A binder that settles on a protein surface must pay for the water it displaces: buried polar groups need new partners, and nonpolar groups need a close fit. Here that problem is posed by a bacterial protein, the putative peroxiredoxin Bcp, and the binder is a nanobody.

Target sequence: MNKIKAGDKAPIFNAKNQDNKDISLYSFGNKTIILYFYPKDMTKGCTIENKEFSELIKEFDILDAVIIGISPDSIESHKKFITKENLKQMLISDSTKEIANSYGVWVEKSMYGRKYMGILRSTFIIKDGIIKEAFYNVKSSGHAEKILNMLKNF

Starting nanobody: QVQLQESGGGLVQAGGSLRLSCAASGSNFRLQNVGWYRQAPGKLRELVAAILSNGIINYADSVKGRFTISRDNAKNTVYLQMNSLKAEDTAVYYCNAIDTDDGDLEEYWGQGTQVTVSS

The predicted pose of the binder on its target:
């Protein structure tokens, strides 16, 4: 199967957010969804990425965009992470990795001949159930601003 | 900004020994997962030895029992002790480091050090 790309139907998802509320692809009406996958709460790079999205949340809101972070961490971990770093965006829990797998970002990695599975840091821009853009293997620093600037050109 | 530097290469007689060092300089980069590769003329680069952050060590079959990889955390340095050297160990040896702190795989390479084993 080819990687998800612009024009593809966004895989449907349903997950609990940090407040134990059910969140789905359809929870946000006609708003643009910025869905970003990151590996793990409270690590250095993931903290940078999440804080940078949080700092820009009002600018995304002006563009009618909802920011949703997703990782395999538990609801409880997400709540703690939000509280510790004063994050403003929603985080959803993908403990089974089913959502990451449906988006093609639960991938095999290799280190010195040893295979393991991990989250590929990525971001998807979704509107009306359709992928508008997909970004794979993204850097933690500077990424949120790149997405914001891209969205301004829609 | 992260620089890996290999040292300790050179010319040595068959049966002799060399100790290679890989050190990281600049910033706060800590060596966690380190592999030594080698590339002989006309051959593909091959993994020789690796030491992972969790303490697991791997060796290529061709060097097992002769090479020992080790770490000095205080010096932020990884060593490859090469004993009972053979002509077929002649190659450029490269240090590779992988940073997995965030679940990403960021890879760094040194420039290599020449090891030449004369018969």
């Amino acid at each position: 199967m080819n990687k998800i790309k612009a024009g593809d139907k966004a895989p449907i998802f349903n997950a609990k957010n940090q407040d134990n509320k059910d969140i789905s692809l359809y929870s946000f009406g006609n708003k643009t969804i910025i869905l970003y996958f990151y590996p793990k709460d409270m690590t250095k790079g993931c903290t940078i990425e999440n804080k940078e999205f949080s700092e820009l949340i009002k600018e995304f809101d002006i563009l009618d965009a909802v920011i949703i972070g997703i990782s395999p961490d538990s609801i409880e971990s997400h709540k703690k992470f939000i509280t510790k770093e004063n994050l403003k965006q929603m985080l959803i829990s993908d403990s089974t990795k089913e959502i990451a797998n449906s988006y093609g970002v639960w991938v095999e990695k290799s280190m010195y001949g040893r295979k393991y599975m991990g989250i590929l840091r990525s971001t998807f821009i979704i509107k009306d159930g359709i992928i508008k853009e997909a970004f794979y293997n993204v850097k933690s620093s500077g990424h949120a601003e790149k997405i914001l600037n891209m969205l301004k050109n829609f | 900004q992260v620089q890996l530097q290999e040292s300790g290469g050179g010319l040595v007689q068959a049966g002799g020994s060399l100790r290679l060092s890989c050190a990281a300089s600049g910033s706060n980069f800590r060596l966690q997962n380190v592999g030594w590769y080698r590339q002989a003329p006309g051959k593909l680069r091959e993994l020789v030895a690796a030491i992972l952050s969790n303490g697991i060590i791997n060796y290529a079959d061709s060097v097992k029992g002769r090479f020992t990889i080790s770490r000095d955390n205080a010096k932020n340095t990884v060593y490859l002790q090469m004993n009972s050297l053979k002509a077929e160990d002649t190659a450029v040896y490269y240090c590779n480091a992988i940073d997995t702190d965030d679940g990403d795989l960021e890879e760094y390479w040194g420039q290599g050090t020449q090891v030449t084993v004369s018969s």

Residues are numbered sequentially along each chain, not by an antibody convention. All structures and outcomes are computed, with each mutation's effect inferred from a modelled interface rather than measured. Each step mutates the nanobody and is compared with the reference, the best design so far. The first reference is the starting sequence, which has no reliably modelled position on the target.

G35->N, in CDR1, is predicted to weaken binding. An amide replaces a residue with no side chain, but neither version docks convincingly, so no contact can be blamed.

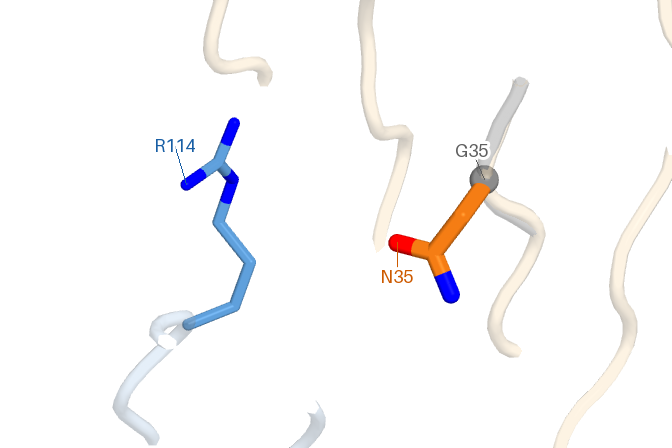
G35->N near target R114, with the old binder laid onto the new pose; in close-ups the old side chain is gray, the new one orange and target residues blue. Only one of the repeated predictions is pictured each time, with dashes for its possible hydrogen bonds; the text follows the consensus of the predictions, so the two can differ.

With G35->E, predicted binding is reduced. A longer, negatively charged side chain leaves the binder's placement just as uncertain.

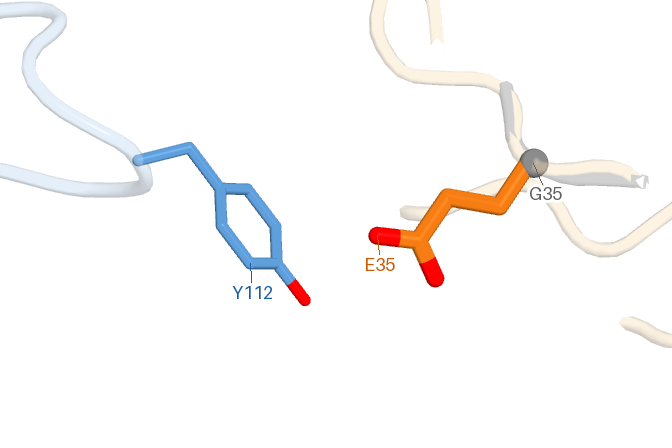
G35->E near target Y112, with the old binder laid onto the new pose.

The G35->F/N58->D variant is predicted to bind more weakly. It adds an aromatic ring to CDR1 and a charge to CDR2, and without a dependable complex their effects cannot be separated.

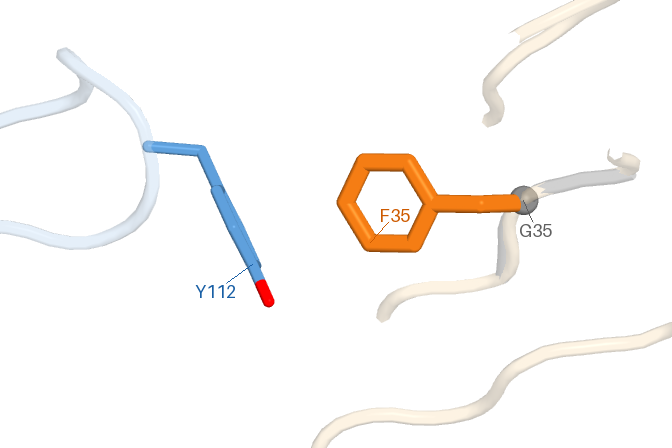
G35->F near target Y112, with the old binder laid onto the new pose.

N96->A/D102->G reduces predicted binding. Stripping two polar groups from CDR3 yields no settled interface, so the cause remains open.

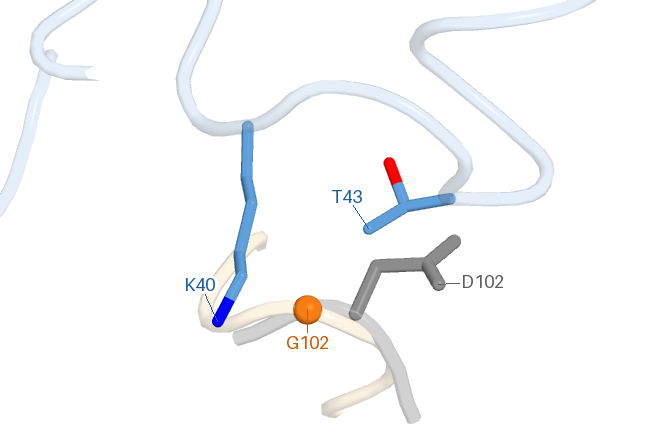
D102->G near target K40 and T43, with the old binder laid onto the new pose.

N33->K is predicted to weaken binding. This positive charge in CDR1 also leaves the docking unresolved, and the starting sequence remains the reference.

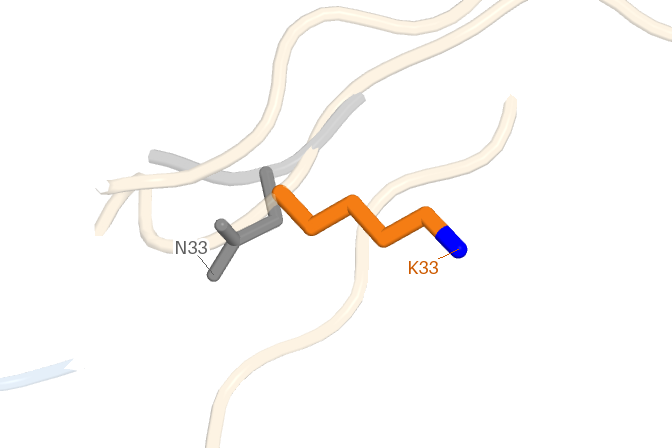
N33->K, with the old binder laid onto the new pose and no target residue close enough to draw.

With T100->N, predicted binding is improved, and a credible complex appears. The new CDR3 asparagine only grazes the target's M111 and Y116, too little contact to explain the gain. Removing threonine's β-branch may instead let the loop take a more suitable shape. The mutation enters the reference.

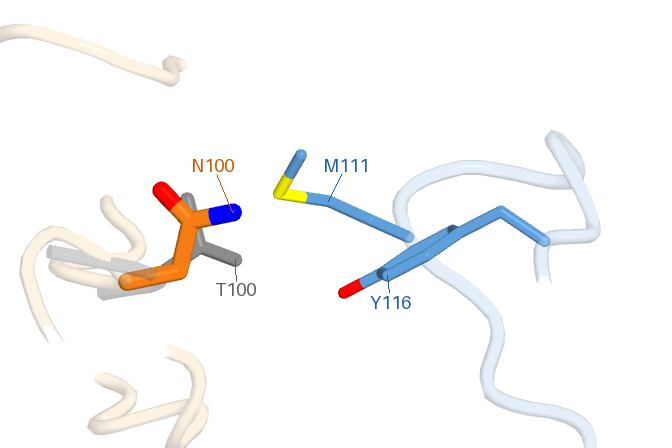
T100->N beside target M111 and Y116.

G35->S is predicted to weaken binding greatly. In the reference, the backbone of G35 hydrogen-bonds to the target's Y112, whereas the serine variant has no reliable placement. Space beside that tyrosine is probably tight, and a polar side chain may be hard to accommodate.

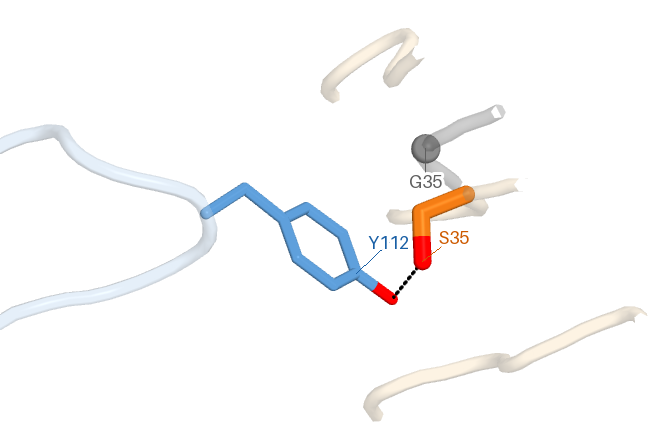
G35->S beside target Y112.

The G103->A variant is predicted to bind much more tightly. This CDR3 residue trades a backbone hydrogen bond to the target's K109 for one to N137, and it now rests against N137 and K139. The binder shifts as well: its L52 and I56 reach target Y116, and its I57 backbone bonds to target R114, while its D102 leaves target G45. Alanine restricts the backbone more than glycine does, so it may steady the loop as well as add contact. This design becomes the reference.

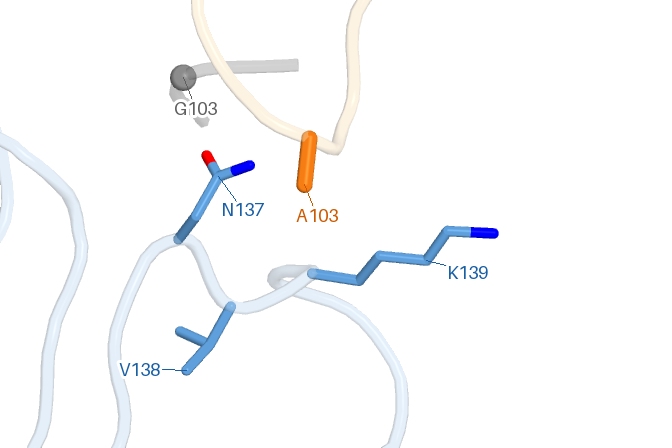
G103->A near target N137, V138 and K139, with the old binder laid onto the new pose.

L52->W/N54->E, in CDR2, reduces predicted binding. The tryptophan keeps leucine's contacts with target M111 and Y112, exchanges Y116 for R114 and hydrogen-bonds to the M111 backbone. The glutamate forms a salt bridge with R114, where asparagine only brushed Y116. Yet the binder moves, gaining some CDR3 contacts while its I56 loses packing and its I57 and N58 lose hydrogen bonds. Attractive new pairings apparently fail to repay the disturbed fit.

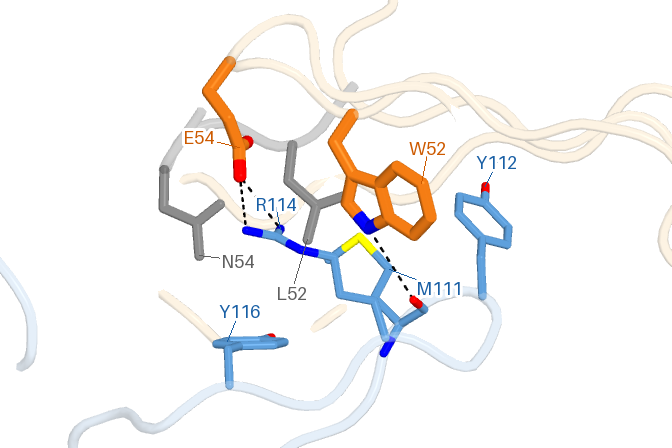
L52->W/N54->E among target M111, Y112, R114 and Y116.

With N58->Q/I98->Y, predicted binding is sharply reduced. In the reference, N58 hydrogen-bonds to the backbone of target Y112 and lies against R114, while I98 in CDR3 covers target M111 and Y112. Enlarging both leaves no dependable complex, and the two effects cannot be told apart.

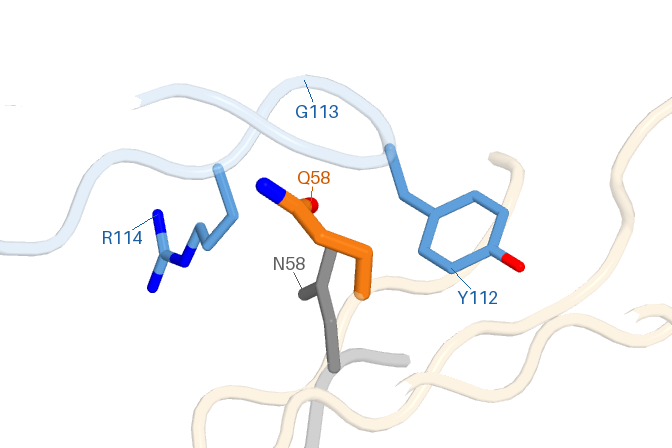
N58->Q beside target Y112, G113 and R114.

V34->A is predicted to weaken binding severely, and the docking becomes uncertain. V34 has only marginal contact with target Y112, which does not account for the loss. It may instead support CDR1 from within, positioning its neighbour G35.

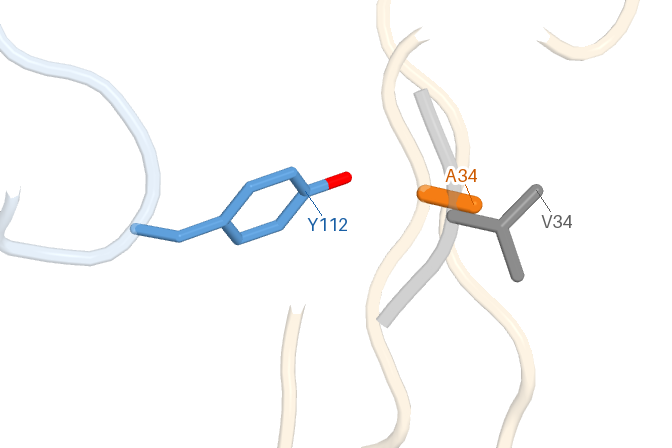
V34->A near target Y112.

I98->L leaves predicted binding essentially unchanged. Leucine covers target M111 and Y112 as isoleucine does, although the binder's A103 loses its bond to target N137. Either aliphatic shape seems adequate, and the reference keeps isoleucine.

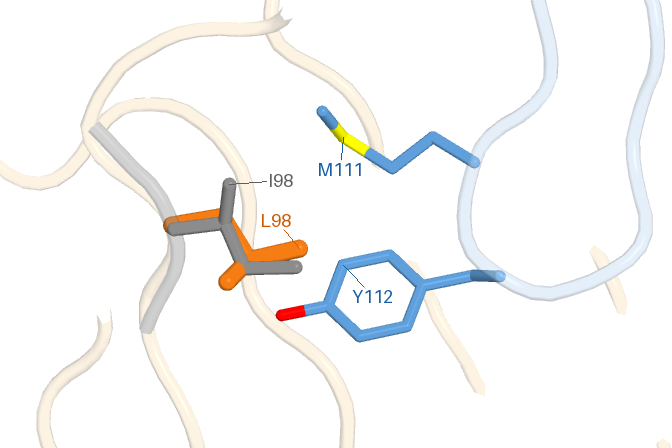
I98->L against target M111 and Y112.

The N58->V variant is predicted to bind about as tightly as the reference. Valine gives up the hydrogen bond to the target's Y112 backbone but still packs against R114, so that bond appears dispensable. The mutation is not carried forward.

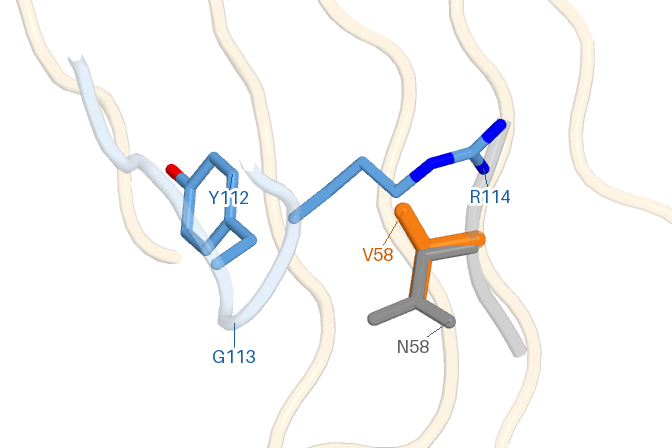
N58->V beside target Y112, G113 and R114.

With G35->A/I98->Y, predicted binding is about the same, and the reference stands. Alanine packs against target Y112 in place of glycine's backbone bond, and the new tyrosine covers target M111 and Y112. The binder's Y37 and N96 stop packing on Y112, and its A103 loses the bond to N137. A methyl at 35 and a ring at 98 are thus tolerated together. This casts suspicion on Q58 in the earlier pair, though A35 could be compensating here.

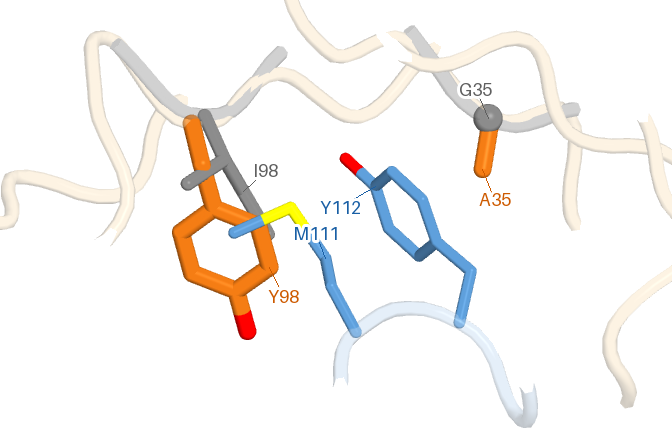
G35->A/I98->Y against target M111 and Y112.

D101->T greatly reduces predicted binding. The CDR3 aspartate lies against target K109 and Y116, forming a salt bridge with the first and a hydrogen bond with the second. With threonine, no reliable complex remains. The lost charge may matter in this arrangement, or the β-branch may distort the loop.

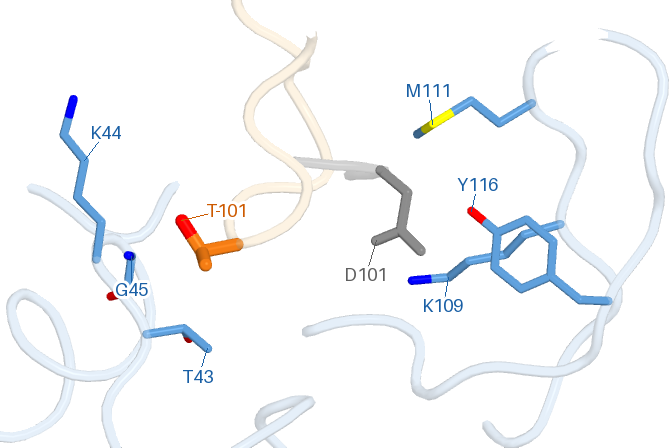
D101->T laid onto the earlier design's pose, near target T43, K44, G45, K109, M111 and Y116.

I98->R/D101->Y is predicted to weaken binding markedly. Arginine still covers target M111 and Y112, but brings a charge to a largely nonpolar patch. The tyrosine abandons aspartate's partners for target P39 and K40, with a backbone bond to R121. The binder's I56 also loses target Y116, and its A103 loses N137. Either mutation could be responsible.

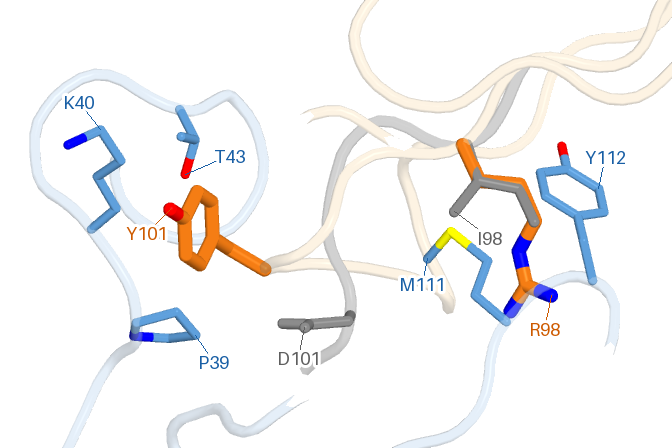
I98->R/D101->Y near target P39, K40, T43, M111 and Y112, with the old binder laid onto the new pose.

E106->Y improves predicted binding. The CDR3 glutamate has no lasting partner, whereas tyrosine lies against the target's helical K44, G45 and I48 and hydrogen-bonds to S140. A ring tipped with a hydroxyl plausibly suits this nonpolar surface with a polar edge. The binder's Q32 gains target K40 and T43, and its D99 also reaches T43. In exchange, L52 loses target M111, I56 loses Y116, and D101 loses its salt bridge to K109. The mutation joins the reference.

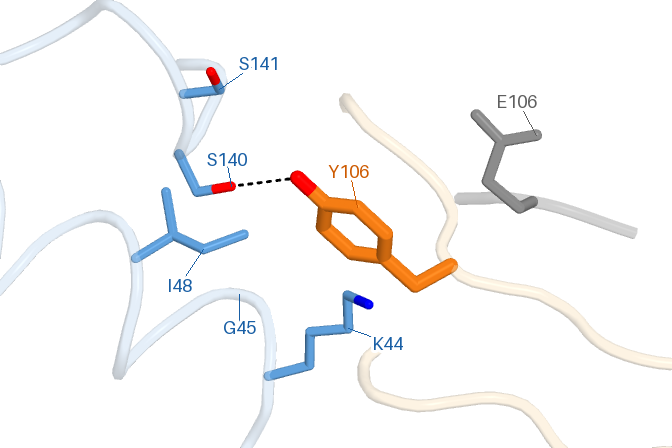
E106->Y among target K44, G45, I48, S140 and S141.

The D101->G/L105->Q variant is predicted to bind more tightly and becomes the reference. D101, already without its salt bridge, packs on target K109 and M111 and bonds to K109 through its backbone; glycine barely reaches either. Position 105 has no persistent contact before or after. The binder's L52 regains target M111, while its D104 loses a bond to the S141 backbone. These contacts do not clearly explain the gain. Glycine may relax the loop, or glutamine may suit solvent better than leucine, but neither is tested alone.

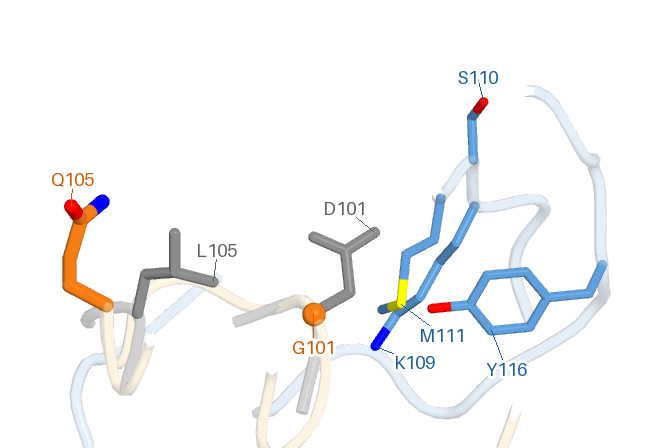
D101->G/L105->Q, with target K109, S110, M111 and Y116.

The best design overall carries T100->N/D101->G/G103->A/L105->Q/E106->Y. It has a confidently modelled interface and is predicted to bind much more tightly than the start.

Final nanobody: QVQLQESGGGLVQAGGSLRLSCAASGSNFRLQNVGWYRQAPGKLRELVAAILSNGIINYADSVKGRFTISRDNAKNTVYLQMNSLKAEDTAVYYCNAIDNGDADQYEYWGQGTQVTVSS

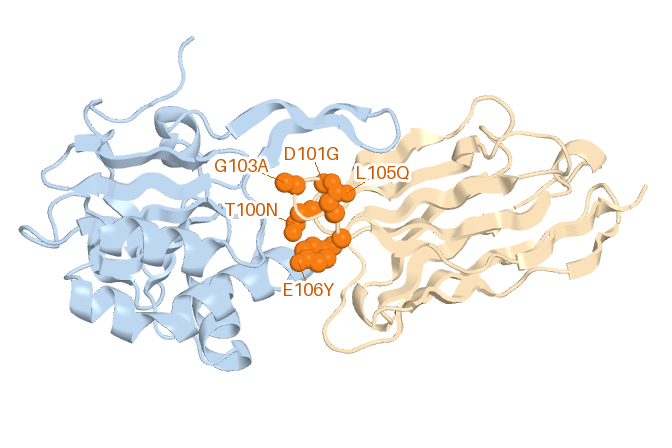
The whole final complex, with the target pale blue, the binder pale orange and side chains that differ from the start as orange spheres.

The predictions favor a binder that encloses the target's Y112 and neighbouring M111. Nonpolar surface comes from the binder's framework Y37 and L47 and from A50, L52 and I98, with hydrogen bonds from G35 and N96. Position 35 is best kept very small, 34 left as valine and 98 hydrophobic. Beside target R114, position 58 accepts either asparagine or valine.

In CDR3, the models favor asparagine at 100, finally bonded to target T43, alanine at 103 against N137 and K139, and tyrosine at 106 on the helix. The binder's D99 bonds to the backbone of target K44 and G45, while its D102 and D104 pair with target R121, though no step tests these aspartates in that arrangement. Position 101 seems to depend on context: aspartate is favored over threonine while it pairs with target K109, and glycine, alongside Q105, is favored once that pairing has gone. The predictions argue against polar or bulky residues at 35, a smaller residue at 34, and CDR2 changes that add a salt bridge at the expense of the surrounding fit.